Interviewer: The target is the DUF4369 domain-containing protein from a Weeksellaceae bacterium.

Target sequence: MLKQLYIFLFSMALFTASAQKMEADGFILSISDVKSEKYKTEFFGRVQNITEHTGTYRIQKGGRQIATQKFTLMNMDGSPTLNFRTAQDTGNTLSYQPETKTFDFAGENHKARNTSNTENLILSGLLVYAKYLENNGE

Starting minibinder sequence: DPLAEFSRRERELFLRLAAEIIREVRRRKYTRDELDELIWEYFDRFLKEGRFGVSRAIMEAWIELYALLKRIQAAQ

Predicted complex (target, then binder):
């Protein structure tokens, strides 16, 4: 009984631990509760293929939690967008440019740290956002 | 209300482009294909000028604008 429960919990931890955290530039960045949806919609006479990932992000530095809130990654026919919500502002969107592996955010262009999979893309965008928060008195 | 989810930058640019396209659509009749091309042009300008990515709120706002443009055309 206990050994089977331990194996089950260990297996769940291994499954949820893969590519869910990034340590970079003094930040500890994580995402959790990620859900995915794929659908088609007609948008101004054209069919668009949409993949949407939603979840919770967490930003920590120096043992302190800086922010935790919802995120969305929406990909409309190869045009990915990240949105990191705040308690006060819902318009924190980053446009990802696959050709250059950069994010456009707040009128500036930023290199993505690691784009090897969806989770690393989200965490790379979160690093850009974390630096923005730090630079703007967060 | 999709605009409630907009940042200040998203809201300001959306309202400006919406006013422009509404004025253009009031000037003459558009075929359905012409209207679709016109709103795609303005939607693309919104994303590129603002350096925004697509979000659910953006999609909903532009779908509502498209519905308004169709009503304006029908009234002509």
């Amino acid at each position: 009984m206990l050994k089977q429960l331990y194996i089950f919990l260990f297996s769940m931890a291994l499954f949820t631990a893969s590519a869910q955290k990034m340590e970079a530039d003094g930040f500890i960045l994580s995402i959790s509760d990620v859900k995915s949806e794929k659908y088609k919609t007609e948008f101004f006479g054209r069919v668009q293929n949409i993949t949407e990932h939603t979840g919770t992000y967490r930003i920590q530095k120096g043992g302190r939690q800086i922010a935790t809130q919802k995120f969305t990654l929406m990909n409309m026919d190869g045009s990915p967008t990240l949105n990191f919500r705040t308690a006060q502002d819902t318009g924190n969107t980053l446009s990802y440019q696959p050709e250059t592996k950069t994010f456009d955010f707040a009128g500036e262009n930023h290199k993505a740290r690691n784009t090897s999979n969806t989770e690393n893309l989200i965490l790379s965008g979160l690093l850009v956002y974390a630096k923005y928060l730090e630079n703007n008195g967060e | 209300d999709p605009l409630a989810e907009f940042s200040r930058r998203e809201r300001e640019l959306f309202l400006r482009l919406a006013a422009e396209i509404i004025r253009e659509v009031r000037r003459r009749k558009y075929t359905r294909d012409e209207l679709d091309e016109l709103i795609w042009e303005y939607f693309d300008r919104f994303l590129k000028e603002g350096r925004f990515g697509v979000s659910r709120a953006i999609m909903e706002a532009w779908i509502e604008l498209y519905a308004l443009l169709k009503r304006i055309q029908a009234a002509q």

Designer: All structures and binding effects discussed here are computed predictions, and none has been measured.

Interviewer: With the starting design as the reference, does replacing binder Gly53 with Thr make it less effective at binding?

Designer: Yes, it is predicted to be less effective. Gly53 sits in a loop, brushing target Thr81, Thr93 and Ser95. With Thr, the binder has no reliable placement. Glycine may supply a backbone shape or a close fit that a side chain prevents.

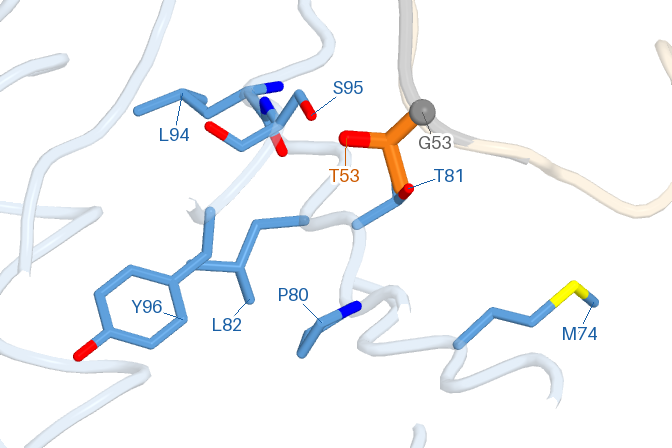
Binder Gly53 to Thr, overlaid on the reference pose near target Thr81 and Ser95, with the old side chain gray, the new one orange and target residues blue. Dashes in these pictures mark polar contacts in a single prediction; the description keeps to bonds found in a majority of the models.

Interviewer: How would binder Phe43 to Gln, together with Val54 to Gly, change engagement?

Designer: Predicted engagement weakens, and the pose becomes uncertain. The binder's Phe43, in helix 2, rests against the target's own Phe43 and Phe44. Loop residue Val54 lies against target Met74 and Met76, and its backbone hydrogen-bonds to target Thr81. Both replacements remove hydrophobic surface, so either could be responsible.

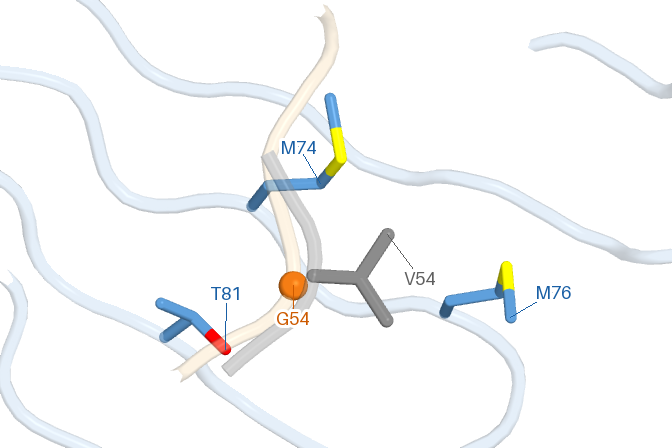
Binder Val54 to Gly, overlaid on the reference pose, with target Met74, Met76 and Thr81.

Interviewer: Does binder Ser55 to Lys disrupt association?

Designer: No, predicted association is about the same, so the reference stays. This loop serine grazes target Met74, while the longer lysine hydrogen-bonds to target Thr93. An exposed hydrogen bond competes with water, which may explain why it adds so little.

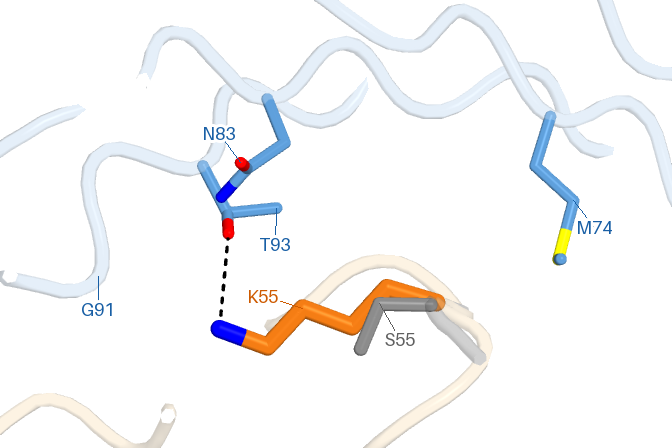
Binder Ser55 to Lys, with target Met74 and Thr93.

Interviewer: Does Trp40 to Glu make the binder stickier?

Designer: No, it is predicted to be less sticky. From helix 2, Trp40 contacts target Phe43, Phe44, Arg46 and Gln48, and hydrogen-bonds to the backbone of both phenylalanines. Glutamate has neither the broad ring nor its NH donor, and no convincing complex emerges.

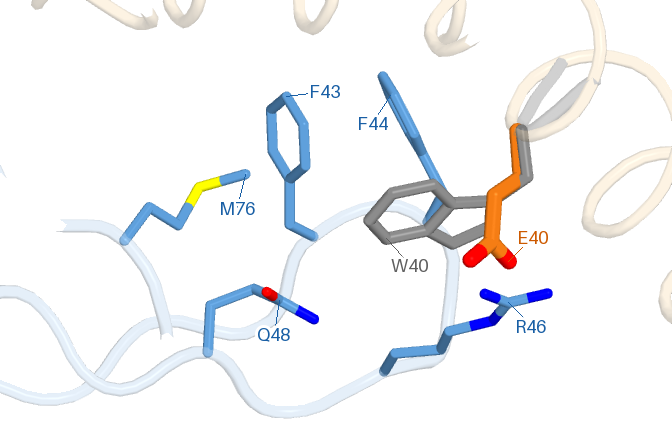
Binder Trp40 to Glu, overlaid on the reference pose, with target Phe43, Phe44, Arg46 and Gln48.

Interviewer: Would binder Glu10 to Ser plus Ile39 to Phe improve, impair or maintain binding?

Designer: They are predicted to impair it, leaving the binder's position unclear. Glu10, in helix 1, only skims target Thr93, whereas Ile39, in helix 2, nestles against target Phe44. A bulkier ring might crowd that contact, but the pair doesn't separate the two effects.

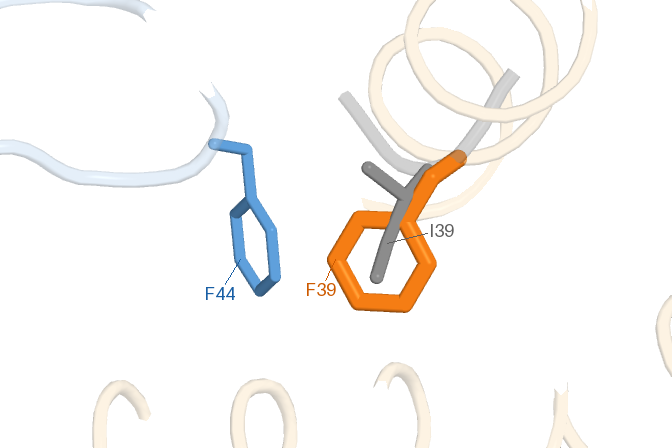
Binder Ile39 to Phe, with target Phe44.

Interviewer: Could binder Trp40 to Gln boost binding?

Designer: No, predicted binding falls sharply, with no dependable pose. Glutamine can donate a hydrogen bond, but it cannot cover target Phe43 and Phe44 as tryptophan does. Since both neutral Gln and charged Glu lose ground, the missing ring is the likelier cause.

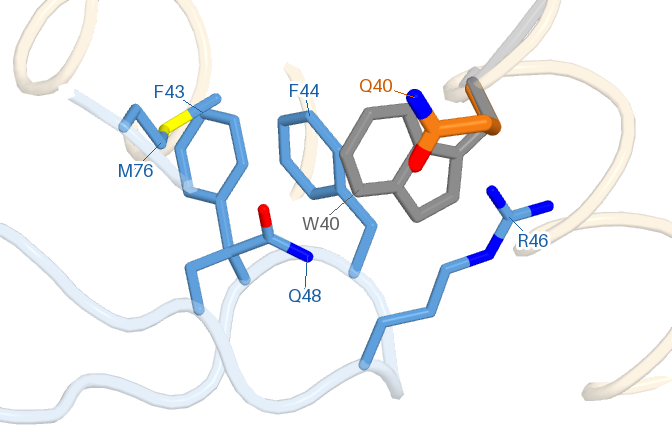
Binder Trp40 to Gln, overlaid on the reference pose, with target Phe43, Phe44, Arg46 and Gln48.

Interviewer: Do binder Glu10 to Asp and Phe52 to Arg make binding less effective?

Designer: No, it is predicted to be about equally effective, and neither is kept. Asp10 loses the faint contact with target Thr93. In the loop, Arg52 brushes target Thr93 and Ser95 just as Phe52 does. Such glancing contacts seem to tolerate different chemistry.

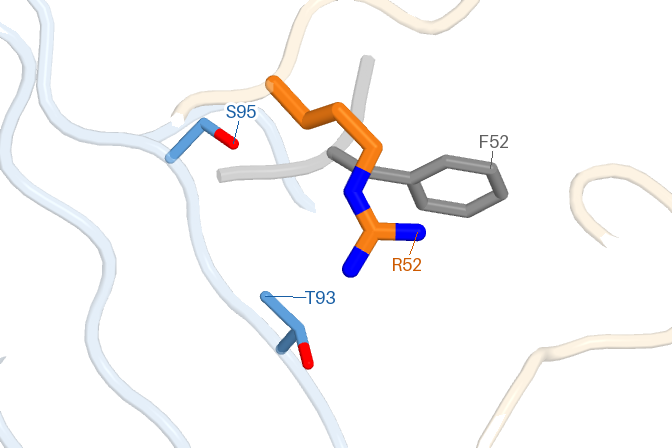
Binder Phe52 to Arg, with target Thr93 and Ser95.

Interviewer: How would binder Arg51 to Asn change engagement?

Designer: It leaves predicted engagement essentially unchanged, so Arg51 stays. This loop arginine only grazes target Ser95, and the shorter asparagine makes no lasting contact. There appears to be little to lose here in this reference.

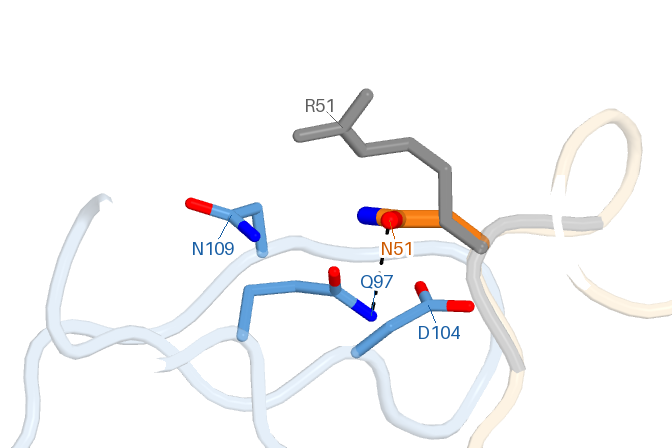
Binder Arg51 to Asn, with the old binder overlaid on the new pose, near target Gln97, Asp104 and Asn109.

Interviewer: Does binder Trp62 to Met disrupt association?

Designer: No, predicted association is promoted, and this design becomes the reference. In helix 3, Trp62 lies against target Phe44, while Met62 reaches both target Phe43 and Phe44. Elsewhere, binder Glu37 gains a salt bridge to target Arg46, the binder's Gly53 backbone hydrogen-bonds to target Thr81, and binder Met59 meets target Met76. Binder Phe43 does lose contact with target Phe44. The slimmer, flexible methionine may let the whole interface settle more closely.

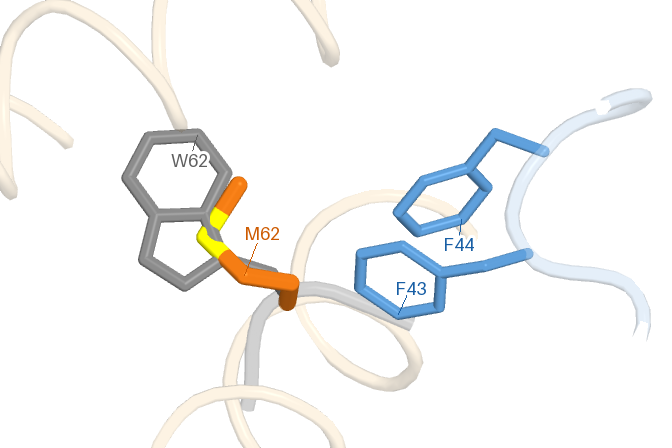
Binder Trp62 to Met, with target Phe43 and Phe44.

Interviewer: Does Gly53 to Leu make this binder stickier?

Designer: No, it is predicted to be far less sticky, and its placement is unreliable. In the reference, the Gly53 backbone comes close enough to hydrogen-bond to target Thr81. Leucine, like threonine, probably obstructs that approach or strains the loop.

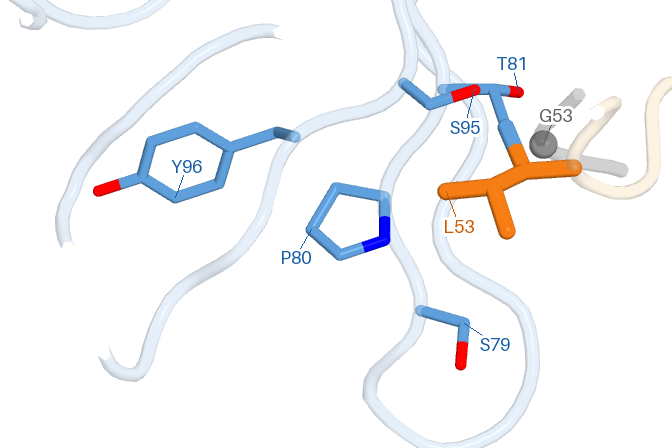
Binder Gly53 to Leu, with target Pro80, Thr81 and Ser95.

Interviewer: What is your estimate for binder Arg28 to Lys combined with Gly53 to Ala?

Designer: They likely impair binding severely, and the model finds no clear pose. Arg28 is a loop residue with no regular target contact, while Gly53 bonds to target Thr81. Alanine isn't tested alone, but the other replacements at 53 suggest that even a methyl group may be too much.

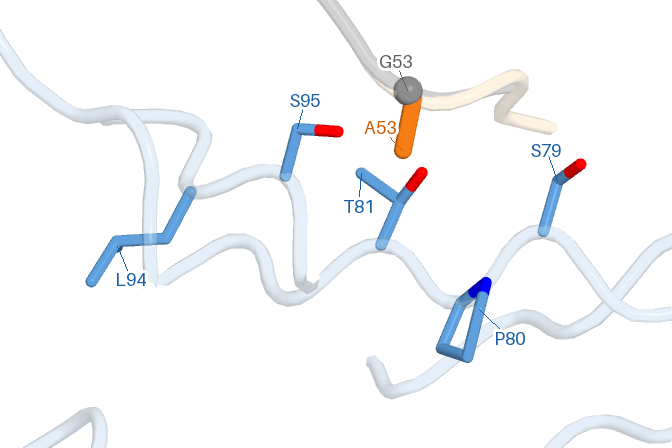
Binder Gly53 to Ala, overlaid on the reference pose, with target Pro80, Thr81 and Ser95.

Interviewer: Could binder Ala19 to Glu with Met62 to Phe boost binding?

Designer: No, predicted binding stays about level, and the reference stands. Position 19, in helix 1, has no consistent target contact either way. Phe62 keeps target Phe44 but loses target Phe43, and the bond from binder Gly53 to target Thr81 disappears. The contacts don't explain why these losses cost so little.

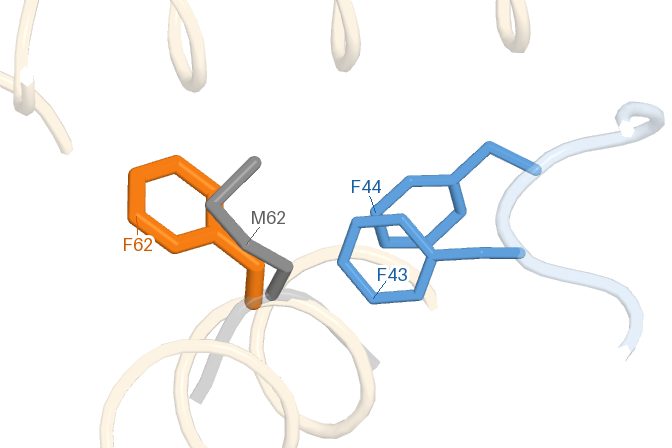
Binder Met62 to Phe, with target Phe43 and Phe44.

Interviewer: Does Asp36 to Asn render the binder less effective?

Designer: No, it is predicted to be more effective, and Asn36 joins the reference. In the Met62 design, Asp36 in helix 2 makes only slight contact with target Phe44, whereas asparagine sits against it. The two are similar in size, so a neutral amide is probably easier than a charged carboxylate to shield from water beside that ring.

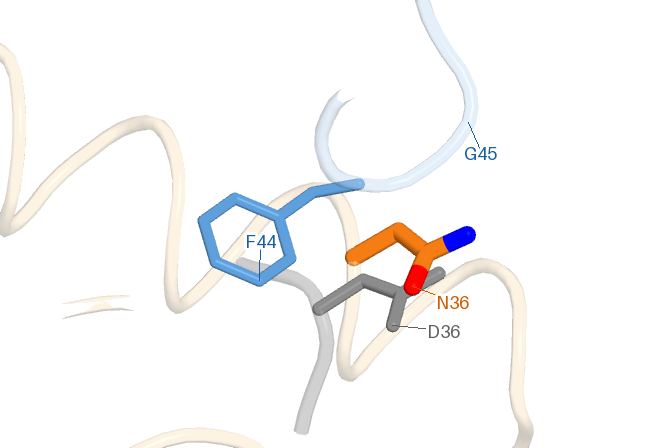
Binder Asp36 to Asn, with target Phe44 and Gly45.

Interviewer: How would binder Arg56 to Asn change engagement?

Designer: Predicted engagement weakens. From helix 3, Arg56 forms a salt bridge with target Glu52 and a hydrogen bond with target Tyr39. Asparagine, short and neutral, merely brushes target Glu52 and Met74. Binder Met59 also loses its packing against target Ile50 and Met74, suggesting that the arginine helps hold this helix in place.

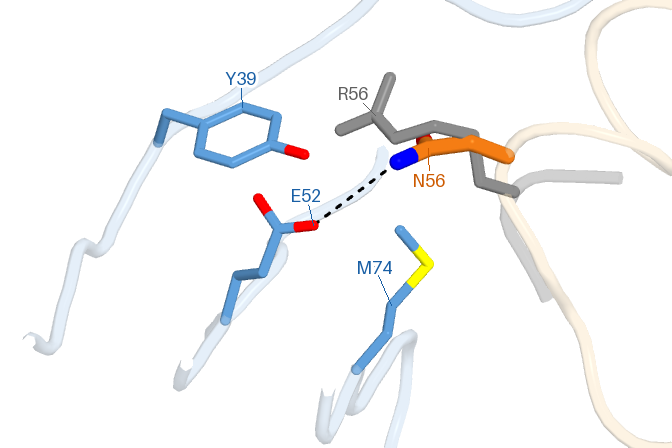
Binder Arg56 to Asn, with target Tyr39, Glu52 and Met74.

Interviewer: Do binder Glu5 to Asp and Trp40 to Ile disrupt association?

Designer: Yes, predicted association is badly disrupted, and no trustworthy pose remains. Glu5, in a loop, forms a salt bridge with target Arg85 that aspartate may be too short to keep. Isoleucine is hydrophobic but lacks the breadth and hydrogen bonding that Trp40 offers target Phe43 and Phe44. Either could contribute, though the earlier results point toward position 40.

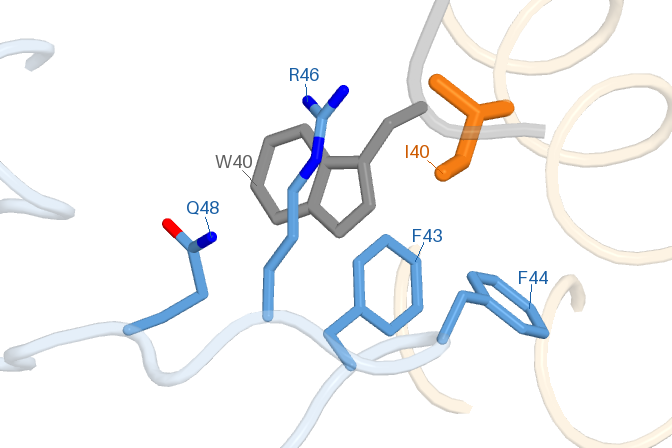
Binder Trp40 to Ile, with target Phe43, Phe44, Arg46 and Gln48.

Interviewer: Does Met59 to Tyr make the binder stickier?

Designer: No, the prediction is much less sticky, with an uncertain pose. Met59, in helix 3, fits among target Phe43, Ile50, Met74 and Met76. A bendable side chain suits that hydrophobic patch, where a rigid ring with a polar hydroxyl probably fits poorly.

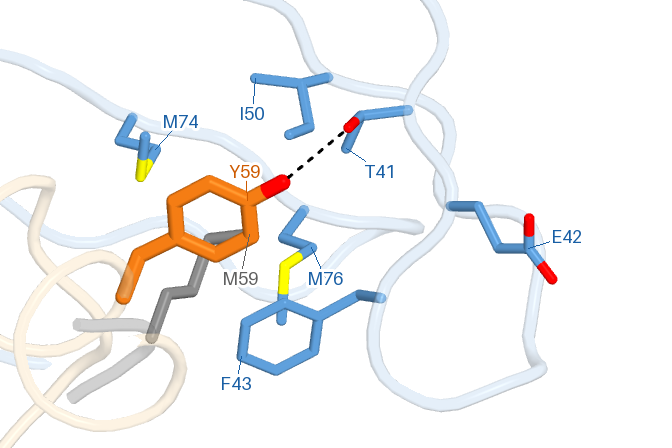
Binder Met59 to Tyr, with target Phe43, Ile50, Met74 and Met76.

Interviewer: Would binder Thr31 to Ser plus Ile63 to Arg improve, impair or maintain binding?

Designer: They are predicted to improve it, and both enter the reference. Loop position 31 has no steady hold on the target before or after. In helix 3, Ile63 contacts target Phe43, while Arg63 lies against target Phe43 and Phe44 and hydrogen-bonds to target Thr41. Arginine's long stem and polar tip plausibly suit this mixed surface, though its effect isn't isolated.

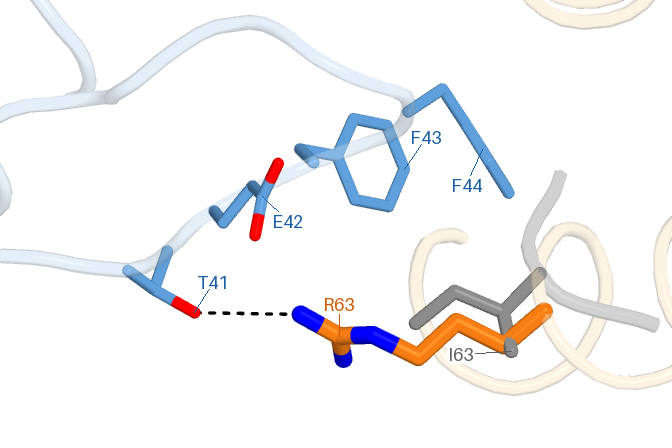
Binder Ile63 to Arg, with target Thr41, Phe43 and Phe44.

Interviewer: Could binder Glu5 to Asp with Trp40 to Gln boost binding?

Designer: No, predicted binding drops steeply, and the binder has no settled position. The pair alters both the salt-bridge partner of target Arg85 and the ring covering target Phe43 and Phe44. Gln40 alone causes a large drop in the starting design, so it could account for this one too.

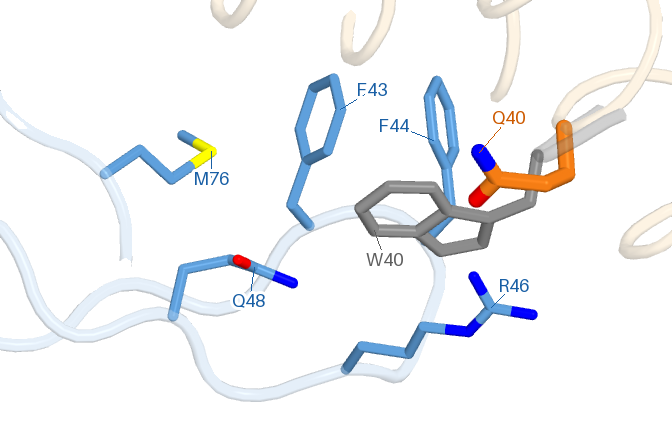
Binder Trp40 to Gln, with target Phe43, Phe44, Arg46 and Gln48.

Interviewer: Do Phe6 to Met and Ala19 to Pro render the binder less effective?

Designer: No, it is predicted to be more effective, and this becomes the reference. Loop residue Phe6 grazes target Gly91, and Met6 grazes target Thr90 as well. Position 19 still has no regular target contact. Proline can bend a helix, so helix 1 may shift, but these contacts don't explain the gain or show which replacement provides it.

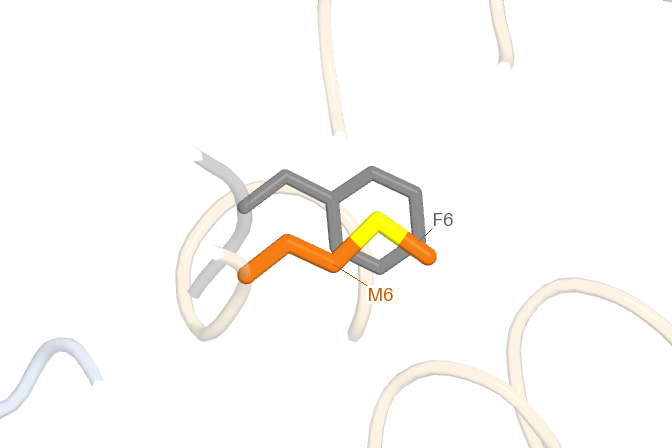
Binder Phe6 to Met, with no target residue close enough to be drawn.

Interviewer: Which design is best overall?

Designer: That last one, which is predicted to bind far better than the start and has a confidently modelled interface. It carries Phe6 to Met, Ala19 to Pro, Thr31 to Ser, Asp36 to Asn, Trp62 to Met and Ile63 to Arg.

Final sequence: DPLAEMSRRERELFLRLAPEIIREVRRRKYSRDELNELIWEYFDRFLKEGRFGVSRAIMEAMRELYALLKRIQAAQ

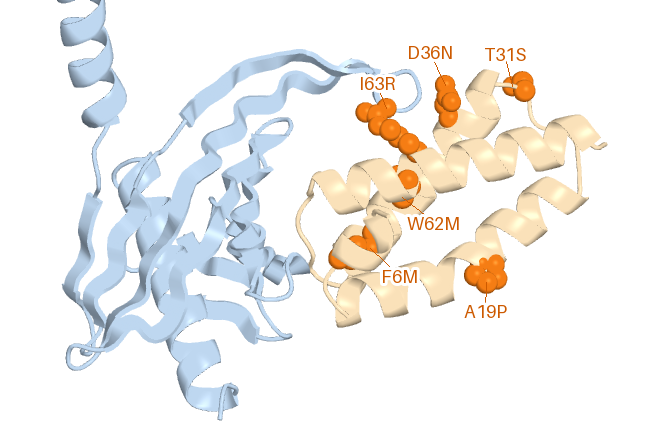
The final complex, with the target pale blue, the binder pale orange and side chains that differ from the start as orange spheres.

Interviewer: What does this target want from a binder?

Designer: The predictions favor close coverage of target Phe43 and Phe44. Binder Trp40 is central, combining a broad ring with hydrogen bonding to the target backbone, and binder Ile39, Phe43 and Tyr66 add hydrophobic packing. Around them, the favored choices are neutral Asn at 36, flexible Met rather than Trp at 62, and probably Arg at 63.

Target Ile50, Met74 and Met76 form an adjoining patch, where the predictions favor binder Met59, with Val54 beside the two methionines and Gly53 in the loop. Binder Arg56 supplies the reach and charge for target Glu52 and Tyr39. In the final model, binder Glu10 also hydrogen-bonds to target Thr93 and binder Arg51 pairs with target Asp104, though earlier designs tolerate replacing them.

The predictions argue against giving up Trp40, adding a side chain at 53, placing a bulky polar ring at 59, or making 56 short and neutral. Removing the hydrophobic side chains at binder positions 43 and 54 together is also unfavorable.